# Antibody Fv variants against a 2Fe-2S ferredoxin-type protein

The target was a 2Fe-2S ferredoxin-type domain-containing protein from Mesangiospermae.

Target sequence: MLCRISVTFVDKDGDEKTIQVPVGMSMLEAAHENDIELEGACEGSLACSTCHVIVMDVEYYNKLEDPTDEENDMLDLAFGLTETSRLGCQVIAKPELDGMRLALPVATRNFAVDGYVPKPH

Starting Fv, with heavy (HC) and light (LC) chains each numbered sequentially: VH: QVQLVQSGAEVKKPGASVKVSCKASGYNFESLSIEWVRQAPRQGLEWMGEILTFIGEIRLNQKFKDRVTMTRDTSTSTVYMELSSLRSEDTAVYYCARAPFFGEMDYWGQGTLVTVSS VL: DIVMTQTPLSLSVTPGQPASISCRSSQSVLYGDEINFLYWYLHKPGQPPQLLIYEASNRYSGVPDRFSGSGSGTDFTLKISRVEAEDVGVYYCMQKLQEPYTFGGGTKVEIK

Folding the sequences together gives this model.
Amino acid sequence: MLCRISVTFVDKDGDEKTIQVPVGMSMLEAAHENDIELEGACEGSLACSTCHVIVMDVEYYNKLEDPTDEENDMLDLAFGLTETSRLGCQVIAKPELDGMRLALPVATRNFAVDGYVPKPH
Amino acid sequence: QVQLVQSGAEVKKPGASVKVSCKASGYNFESLSIEWVRQAPRQGLEWMGEILTFIGEIRLNQKFKDRVTMTRDTSTSTVYMELSSLRSEDTAVYYCARAPFFGEMDYWGQGTLVTVSS
Amino acid sequence: DIVMTQTPLSLSVTPGQPASISCRSSQSVLYGDEINFLYWYLHKPGQPPQLLIYEASNRYSGVPDRFSGSGSGTDFTLKISRVEAEDVGVYYCMQKLQEPYTFGGGTKVEIK
Repeated sequence: MLCRISVTFVDKDGDEKTIQVPVGMSMLEAAHENDIELEGACEGSLACSTCHVIVMDVEYYNKLEDPTDEENDMLDLAFGLTETSRLGCQVIAKPELDGMRLALPVATRNFAVDGYVPKPH
Repeated sequence: QVQLVQSGAEVKKPGASVKVSCKASGYNFESLSIEWVRQAPRQGLEWMGEILTFIGEIRLNQKFKDRVTMTRDTSTSTVYMELSSLRSEDTAVYYCARAPFFGEMDYWGQGTLVTVSS
Repeated sequence: DIVMTQTPLSLSVTPGQPASISCRSSQSVLYGDEINFLYWYLHKPGQPPQLLIYEASNRYSGVPDRFSGSGSGTDFTLKISRVEAEDVGVYYCMQKLQEPYTFGGGTKVEIK
């Protein structure tokens, strides 16, 4: 069983950064710990849509637990929704997600994170 | 070096279809979207639609919904745009451009002139 | 559809003089009180369009600092502090907040 998984974030310019994420950590927290520009204005509380990520592979998307009604309500506010969109605070590292690739929507690039790392759910 | 190379000019009759290719190089093809913009003679730019290359999801200007399709071939890093039921007002230069998902079109293809005449 | 209206339709400018182009949208293009989904492109003769400004005010890489964008909501301006011969072409604003994404009618810039 893997204690850490590899996750690749793809920024707006198409540049990739692969990081190691402990099992149980959210993608929002992982991004912030690795200086990846992912907005998290509501600290993972499902009160905003600023941690929007796009799962780049349908196979990985299908391994995620279905979003709750609360997540879906917040996703509806996000700019640039796709068929495989999720909130990064709701995507929790687990062994079957090893190798997952996440794209960052253009909106998250323009929200400078103030340096605060939200606590995971 | 990022580059988008489009297929060559085409002359078509009304009612025909045209398929324009756009081959991308110099970046990870699946990491960005491809958009299509056209310009008819002496007119402005008009957005036609986009394709999210990693999953093949397309978004179309409703003006073209029933006449346009877009596909991609990830093995050749190529996007195709097909416009059917051509009319004389479809005479235009057709551009592909890459963009961050829902962002700015930073690199553009050279353009493909499609002429529709009877 | 969001209608983008540019003024003037054309400019004739002495080299080295400033130029200013206005773009107005029929609806706000400001998302979340933070991001204007407003873009400026230059279409030079014989070339594809090129990106100048993204999100209203951010200069794209390699674009000279004589170009600047400003405005928010429905009112936007592109300024060229000192027009040069290579700046000739048609300038378009574009919104990408609401599909279909729409361009302004264009502003032609020429040298006197």

All structures and binding effects here are model predictions, and experiments might show otherwise.

## Trial 1: HC F101L

HC F101, in CDR-H3, rested against target A103. Following its mutation to leucine, the complex was predicted to be more stable, and the change was kept.

The leucine only grazed target K12, I54, A103 and V106, while target R101 traded its salt bridge with HC E30 for a hydrogen bond with HC S31. The smaller side chain may have let the loop settle more easily.

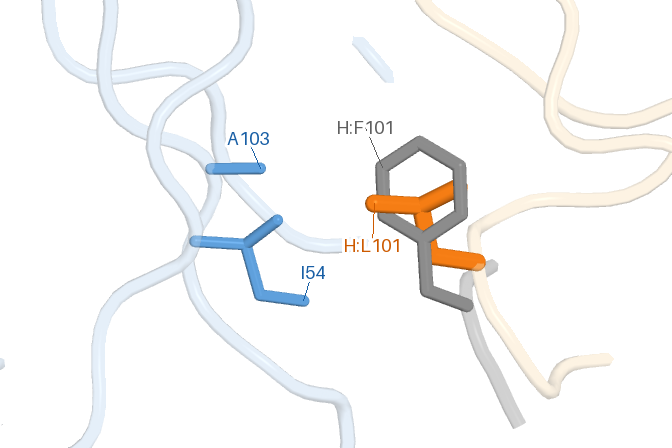
HC F101L, with the old side chain gray, the new one orange, and target I54 and A103 blue. The close-ups each come from a single predicted structure, whose polar contacts are dashed; the description keeps to bonds found in a majority of the models.

## Trial 2: HC E30Q, HC P100L, LC Y31F

HC E30 (CDR-H1) brushed target M56 and R101, and HC P100 (CDR-H3) lay against target K12. LC Y31 (CDR-L1) contacted target F79 and A107 through R109, hydrogen-bonding to the F79 backbone. The predicted consequence of the three mutations was improved binding, and all were carried forward.

HC Q30 stayed peripheral, HC L100 reached target D13 as well as K12, and LC F31 retained target F79 and A107 without the hydrogen bond. Leucine's longer reach may have helped, but it was not tested alone.

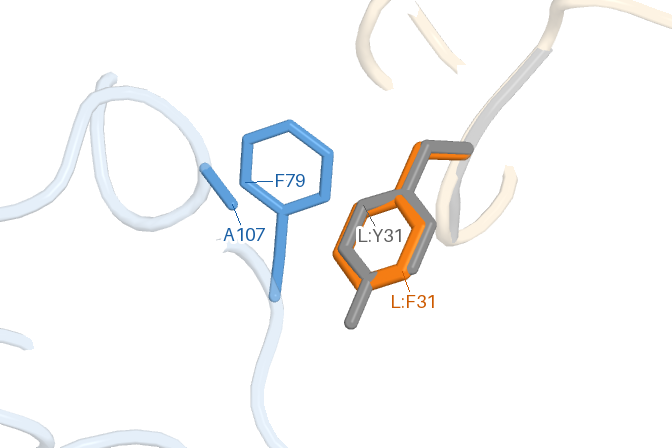
LC Y31F near target F79 and A107, with the old binder laid onto the new pose.

## Trial 3: HC L32T, HC F54I, LC N36I

HC L32 (CDR-H1) grazed target G14, HC F54 (CDR-H2) covered target I54 and M56, and LC N36 (CDR-L1) made no lasting contact. Under these mutations, predicted affinity fell sharply, and they were dropped.

The Fv could not be placed reliably. Losing an aromatic ring from a hydrophobic patch was a plausible cause, though not an isolated one.

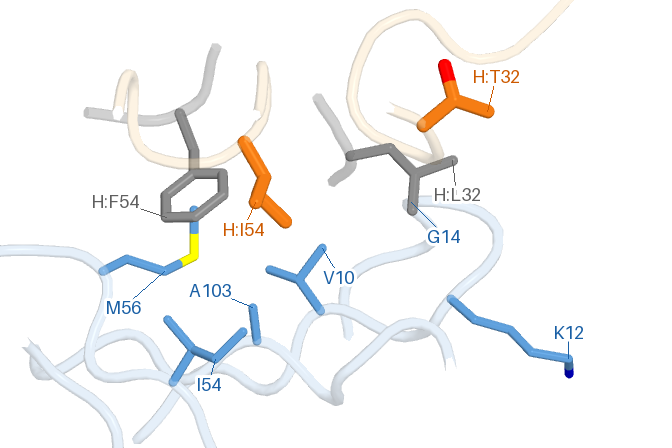
HC F54I and L32T with target G14, I54 and M56.

## Trial 4: LC F31Y

This mutation restored the hydroxyl to the ring lying on target F79 and A107. Computationally, the variant bound comparably to the best design so far, so phenylalanine stayed.

Tyrosine added contact with target F111 but did not recover its backbone hydrogen bond. The hydroxyl seemed dispensable, suggesting that the gain in trial 2 came from the heavy chain.

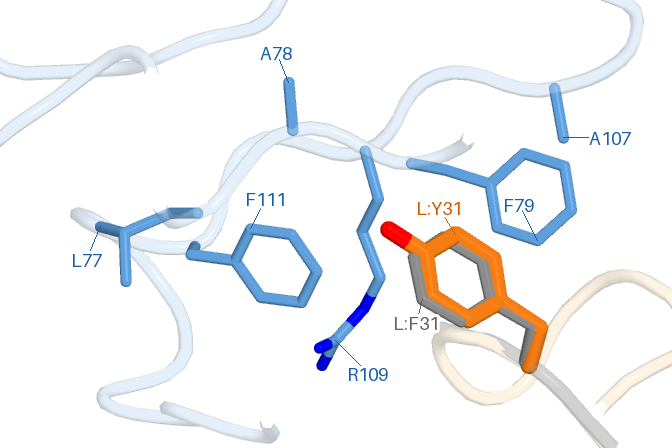
LC F31Y near target F79, A107 and F111, with the old binder laid onto the new pose.

## Trial 5: HC S31Y

HC S31, in CDR-H1, hydrogen-bonded to target E16 and R101. With tyrosine substituted, the best design so far remained much the better predicted binder.

No dependable pose emerged. In this loop context, the bulky ring may have broken serine's hydrogen bonds without finding a fit of its own.

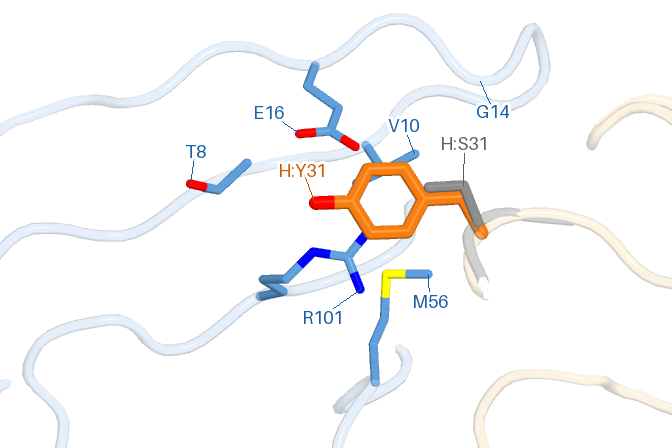
HC S31Y laid onto the earlier pose, near target E16, M56 and R101.

## Trial 6: HC I55Q, HC R59L, LC N36V

In CDR-H2, HC I55 sat against target M56, V58 and T84, and HC R59 hydrogen-bonded to the backbone of target L81. LC N36 had no steady partner. Following these mutations, the modelled complex was far less stable, and none was kept.

The binding geometry was uncertain. Making a hydrophobic contact polar and removing a hydrogen-bond donor could both have contributed.

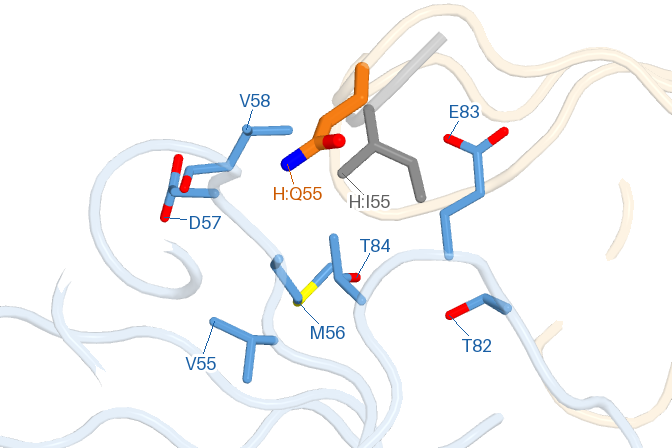
HC I55Q laid onto the earlier pose, near target M56, V58 and T84.

## Trial 7: LC F31Y, LC E34R, LC K96Q

LC F31 lay on target F79 and A107, LC E34 (CDR-L1) brushed target N110, and LC K96 (CDR-L3) just reached target F79. The computed consequence was much worse binding, and the set was discarded.

There was no trustworthy pose to inspect. Since LC F31Y alone had been neutral, the two charge changes were the likelier cause.

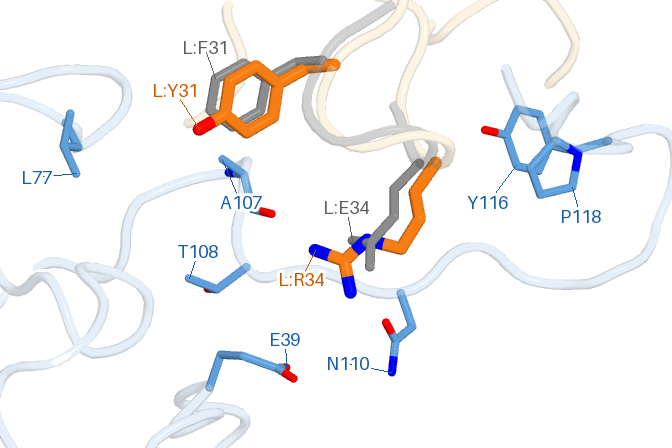
LC F31Y and E34R laid onto the earlier pose, near target L77, A107 and N110.

## Trial 8: HC S31Y, HC L100T, LC Y60F

HC S31 hydrogen-bonded to target E16 and R101, HC L100 leaned on target K12 and D13, and LC Y60 (CDR-L2) had no consistent contact. Under these mutations, predicted affinity dropped steeply, and they were set aside.

The pose was again unresolved. Neither companion mutation appeared to accommodate the tyrosine at HC 31.

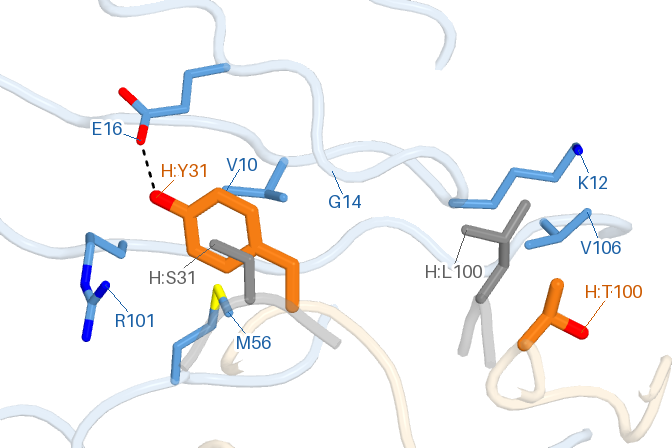
HC S31Y and L100T with target K12, E16 and R101.

## Trial 9: HC L101Y, LC D33Y, LC F37Y

HC L101 skimmed target K12, A103 and V106. In CDR-L1, LC D33 had no stable contact, while LC F37 pressed on target F79 and V106. Computationally, the triple tyrosine variant bound far less favorably than the best design so far, which was retained.

Extra bulk or poorly solvated hydroxyls might have been responsible, but no reliable structure was available to check.

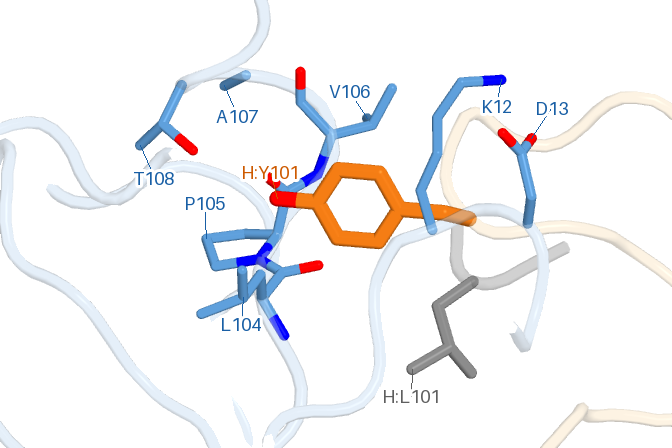
HC L101Y laid onto the earlier pose, near target K12, P105 and V106.

## Trial 10: LC L30W, LC D33A, LC E55S

LC L30 and D33, in CDR-L1, made no persistent contacts, and LC E55 (CDR-L2) lightly touched target K12 and V106. With all three replaced, the best design so far was still the better predicted binder by a wide margin.

The variant found no convincing pose, and the sparse original contacts did not explain the loss.

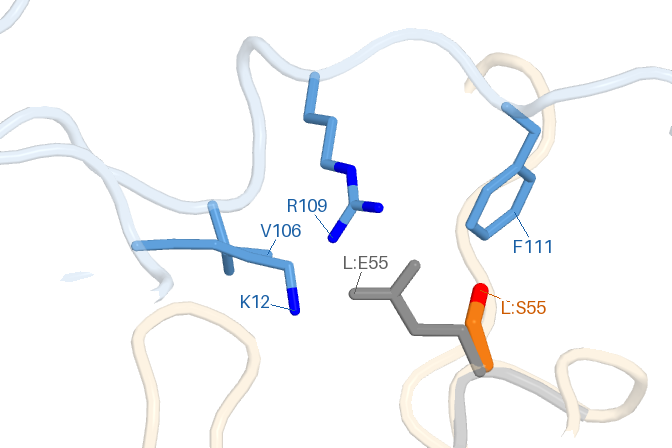
LC E55S laid onto the earlier pose, near target K12 and V106.

## Trial 11: HC S31Y, HC L32F, HC L100P

HC S31 hydrogen-bonded to target E16 and R101, HC L32 grazed target G14, and HC L100 contacted target K12 and D13. Following these mutations, the complex was predicted to be more stable, and this became the best design so far.

HC Y31 spread across target V10, G14, E16 and M56 and hydrogen-bonded to E16, which lost its bond to HC N28. HC F32 covered target D13 and G14, while HC P100 kept target K12. Given trials 5 and 8, the tyrosine apparently needed the phenylalanine, the proline or both to seat it.

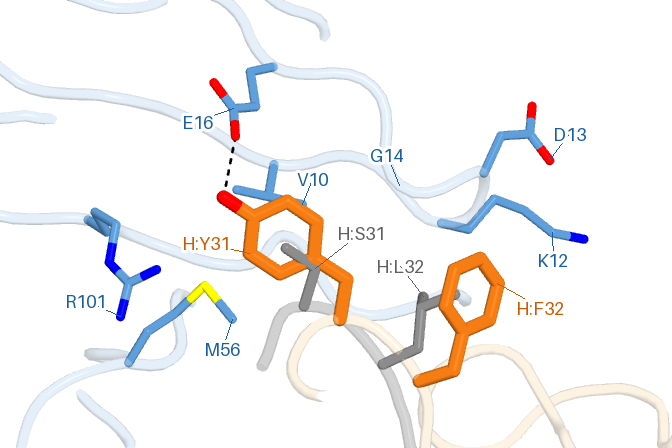
HC S31Y and L32F with target V10, D13, G14, E16 and M56.

## Trial 12: LC K96A

LC K96 made only glancing contact with target F79. The predicted consequence of trimming it to alanine was much weaker binding, so lysine stayed.

Alanine still grazed target F79, but HC F102 lost its packing against target T82. The lysine may therefore have acted indirectly, supporting CDR-H3, which would also fit trial 7.

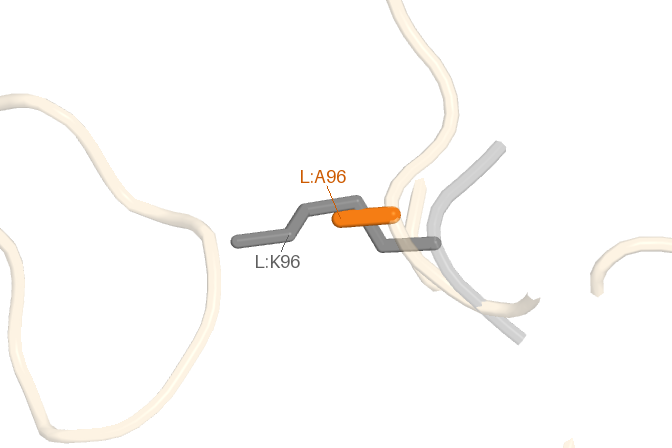
LC K96A, with no target residue close enough to be drawn.

## Trial 13: HC F54M, LC G32H, LC F37W

HC F54 covered target I54 and M56, LC G32 (CDR-L1) brushed target N110, and LC F37 contacted target F79, V106 and A107. Under these mutations, computed affinity fell steeply, and none was adopted.

HC M54 kept target M56 but exchanged I54 for A103, and LC H32 grazed target L77 and V113. LC W37 kept its partners, yet LC I35 lost target A107 and LC L97 lost target F79. Added bulk in CDR-L1 may have displaced these neighbors.

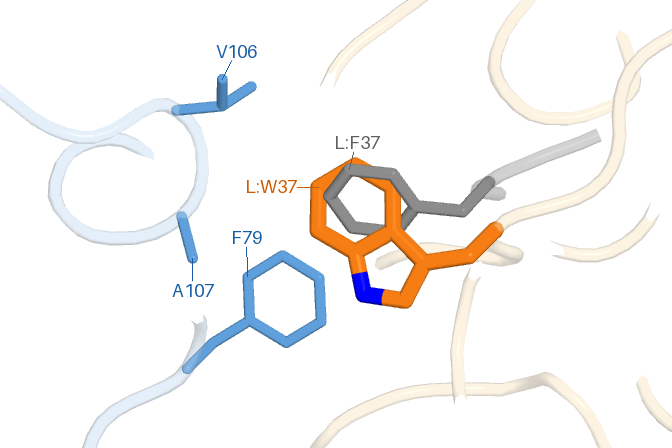
LC F37W with target F79, V106 and A107.

## Trial 14: HC F32M, HC I55V, HC F102Y

HC F32 lay on target D13 and G14, HC I55 on target V58 and T84, and HC F102 (CDR-H3) on target F79, G80 and T82. Computationally, this variant bound much less favorably than the best design so far and was dropped.

HC Y102 gained hydrogen bonds to the backbone of target G80 and L81 but lost T82. HC M32 lost target G14, and HC V55 lost target T84. The new bonds apparently could not offset the lost packing.

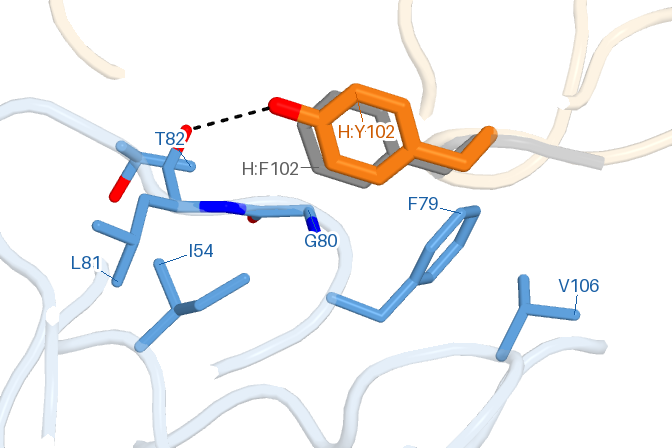
HC F102Y with target F79, G80, L81 and T82.

## Trial 15: HC I55R, LC F31W, LC E55G

HC I55 contacted target V58 and T84, LC F31 lay on target F79 and A107, and LC E55 skimmed target K12 and V106. With these mutations made, the best design so far remained by far the better predicted binder.

HC R55 formed a salt bridge with target E83 and kept T84 but left V58, while LC W31 added target T108 and R109. HC E104 lost its salt bridge with target K12. Those losses, or a loop loosened by glycine, may have outweighed the gains.

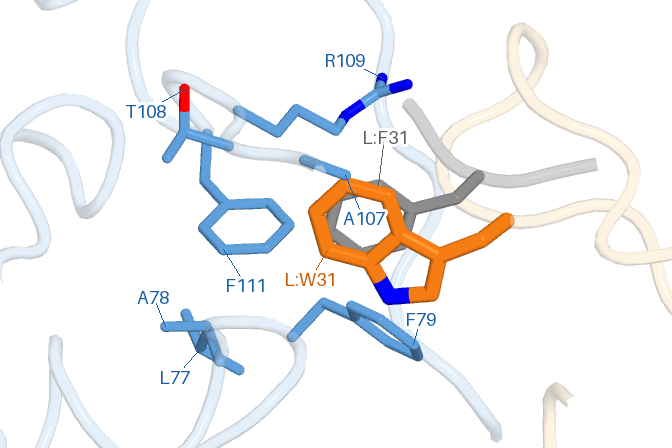
LC F31W with target F79, A107, T108 and R109.

## The design carrying HC E30Q, S31Y, L32F, F101L and LC Y31F

The trial 11 variant ranked best overall. It was predicted to bind far better than the start, with moderate confidence in its interface.

Its sequence: VH: QVQLVQSGAEVKKPGASVKVSCKASGYNFQYFSIEWVRQAPRQGLEWMGEILTFIGEIRLNQKFKDRVTMTRDTSTSTVYMELSSLRSEDTAVYYCARAPLFGEMDYWGQGTLVTVSS VL: DIVMTQTPLSLSVTPGQPASISCRSSQSVLFGDEINFLYWYLHKPGQPPQLLIYEASNRYSGVPDRFSGSGSGTDFTLKISRVEAEDVGVYYCMQKLQEPYTFGGGTKVEIK

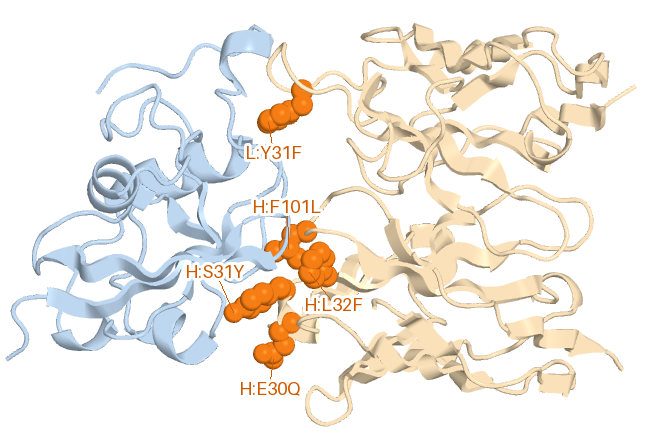
The whole complex, with the target pale blue, the binder pale orange and side chains that differ from the start as orange spheres.

The predictions favored hydrophobic packing on three patches. Target F79 was surrounded by HC F102 and LC F31, F37 and L97, with tyrosine serving equally at LC 31. Target I54, M56 and V58 suited aromatic HC F54 beside aliphatic HC I55. The target stretch from V10 to E16 accepted rings at HC 31 and 32 alongside HC P100. At HC 101, leucine was preferred to phenylalanine.

The favored model also had polar anchors: hydrogen bonds from HC E57 and R59 to the backbone of target E83 and L81, and salt bridges from HC E104 to target K12 and from LC E34 to target R109.

The predictions argued against HC S31Y alone and against truncating LC K96, despite its slight contact. Less certainly, because these changes came in groups, they disfavored replacing HC F54, HC I55, HC F102, LC F37 or LC E55, even where new contacts formed.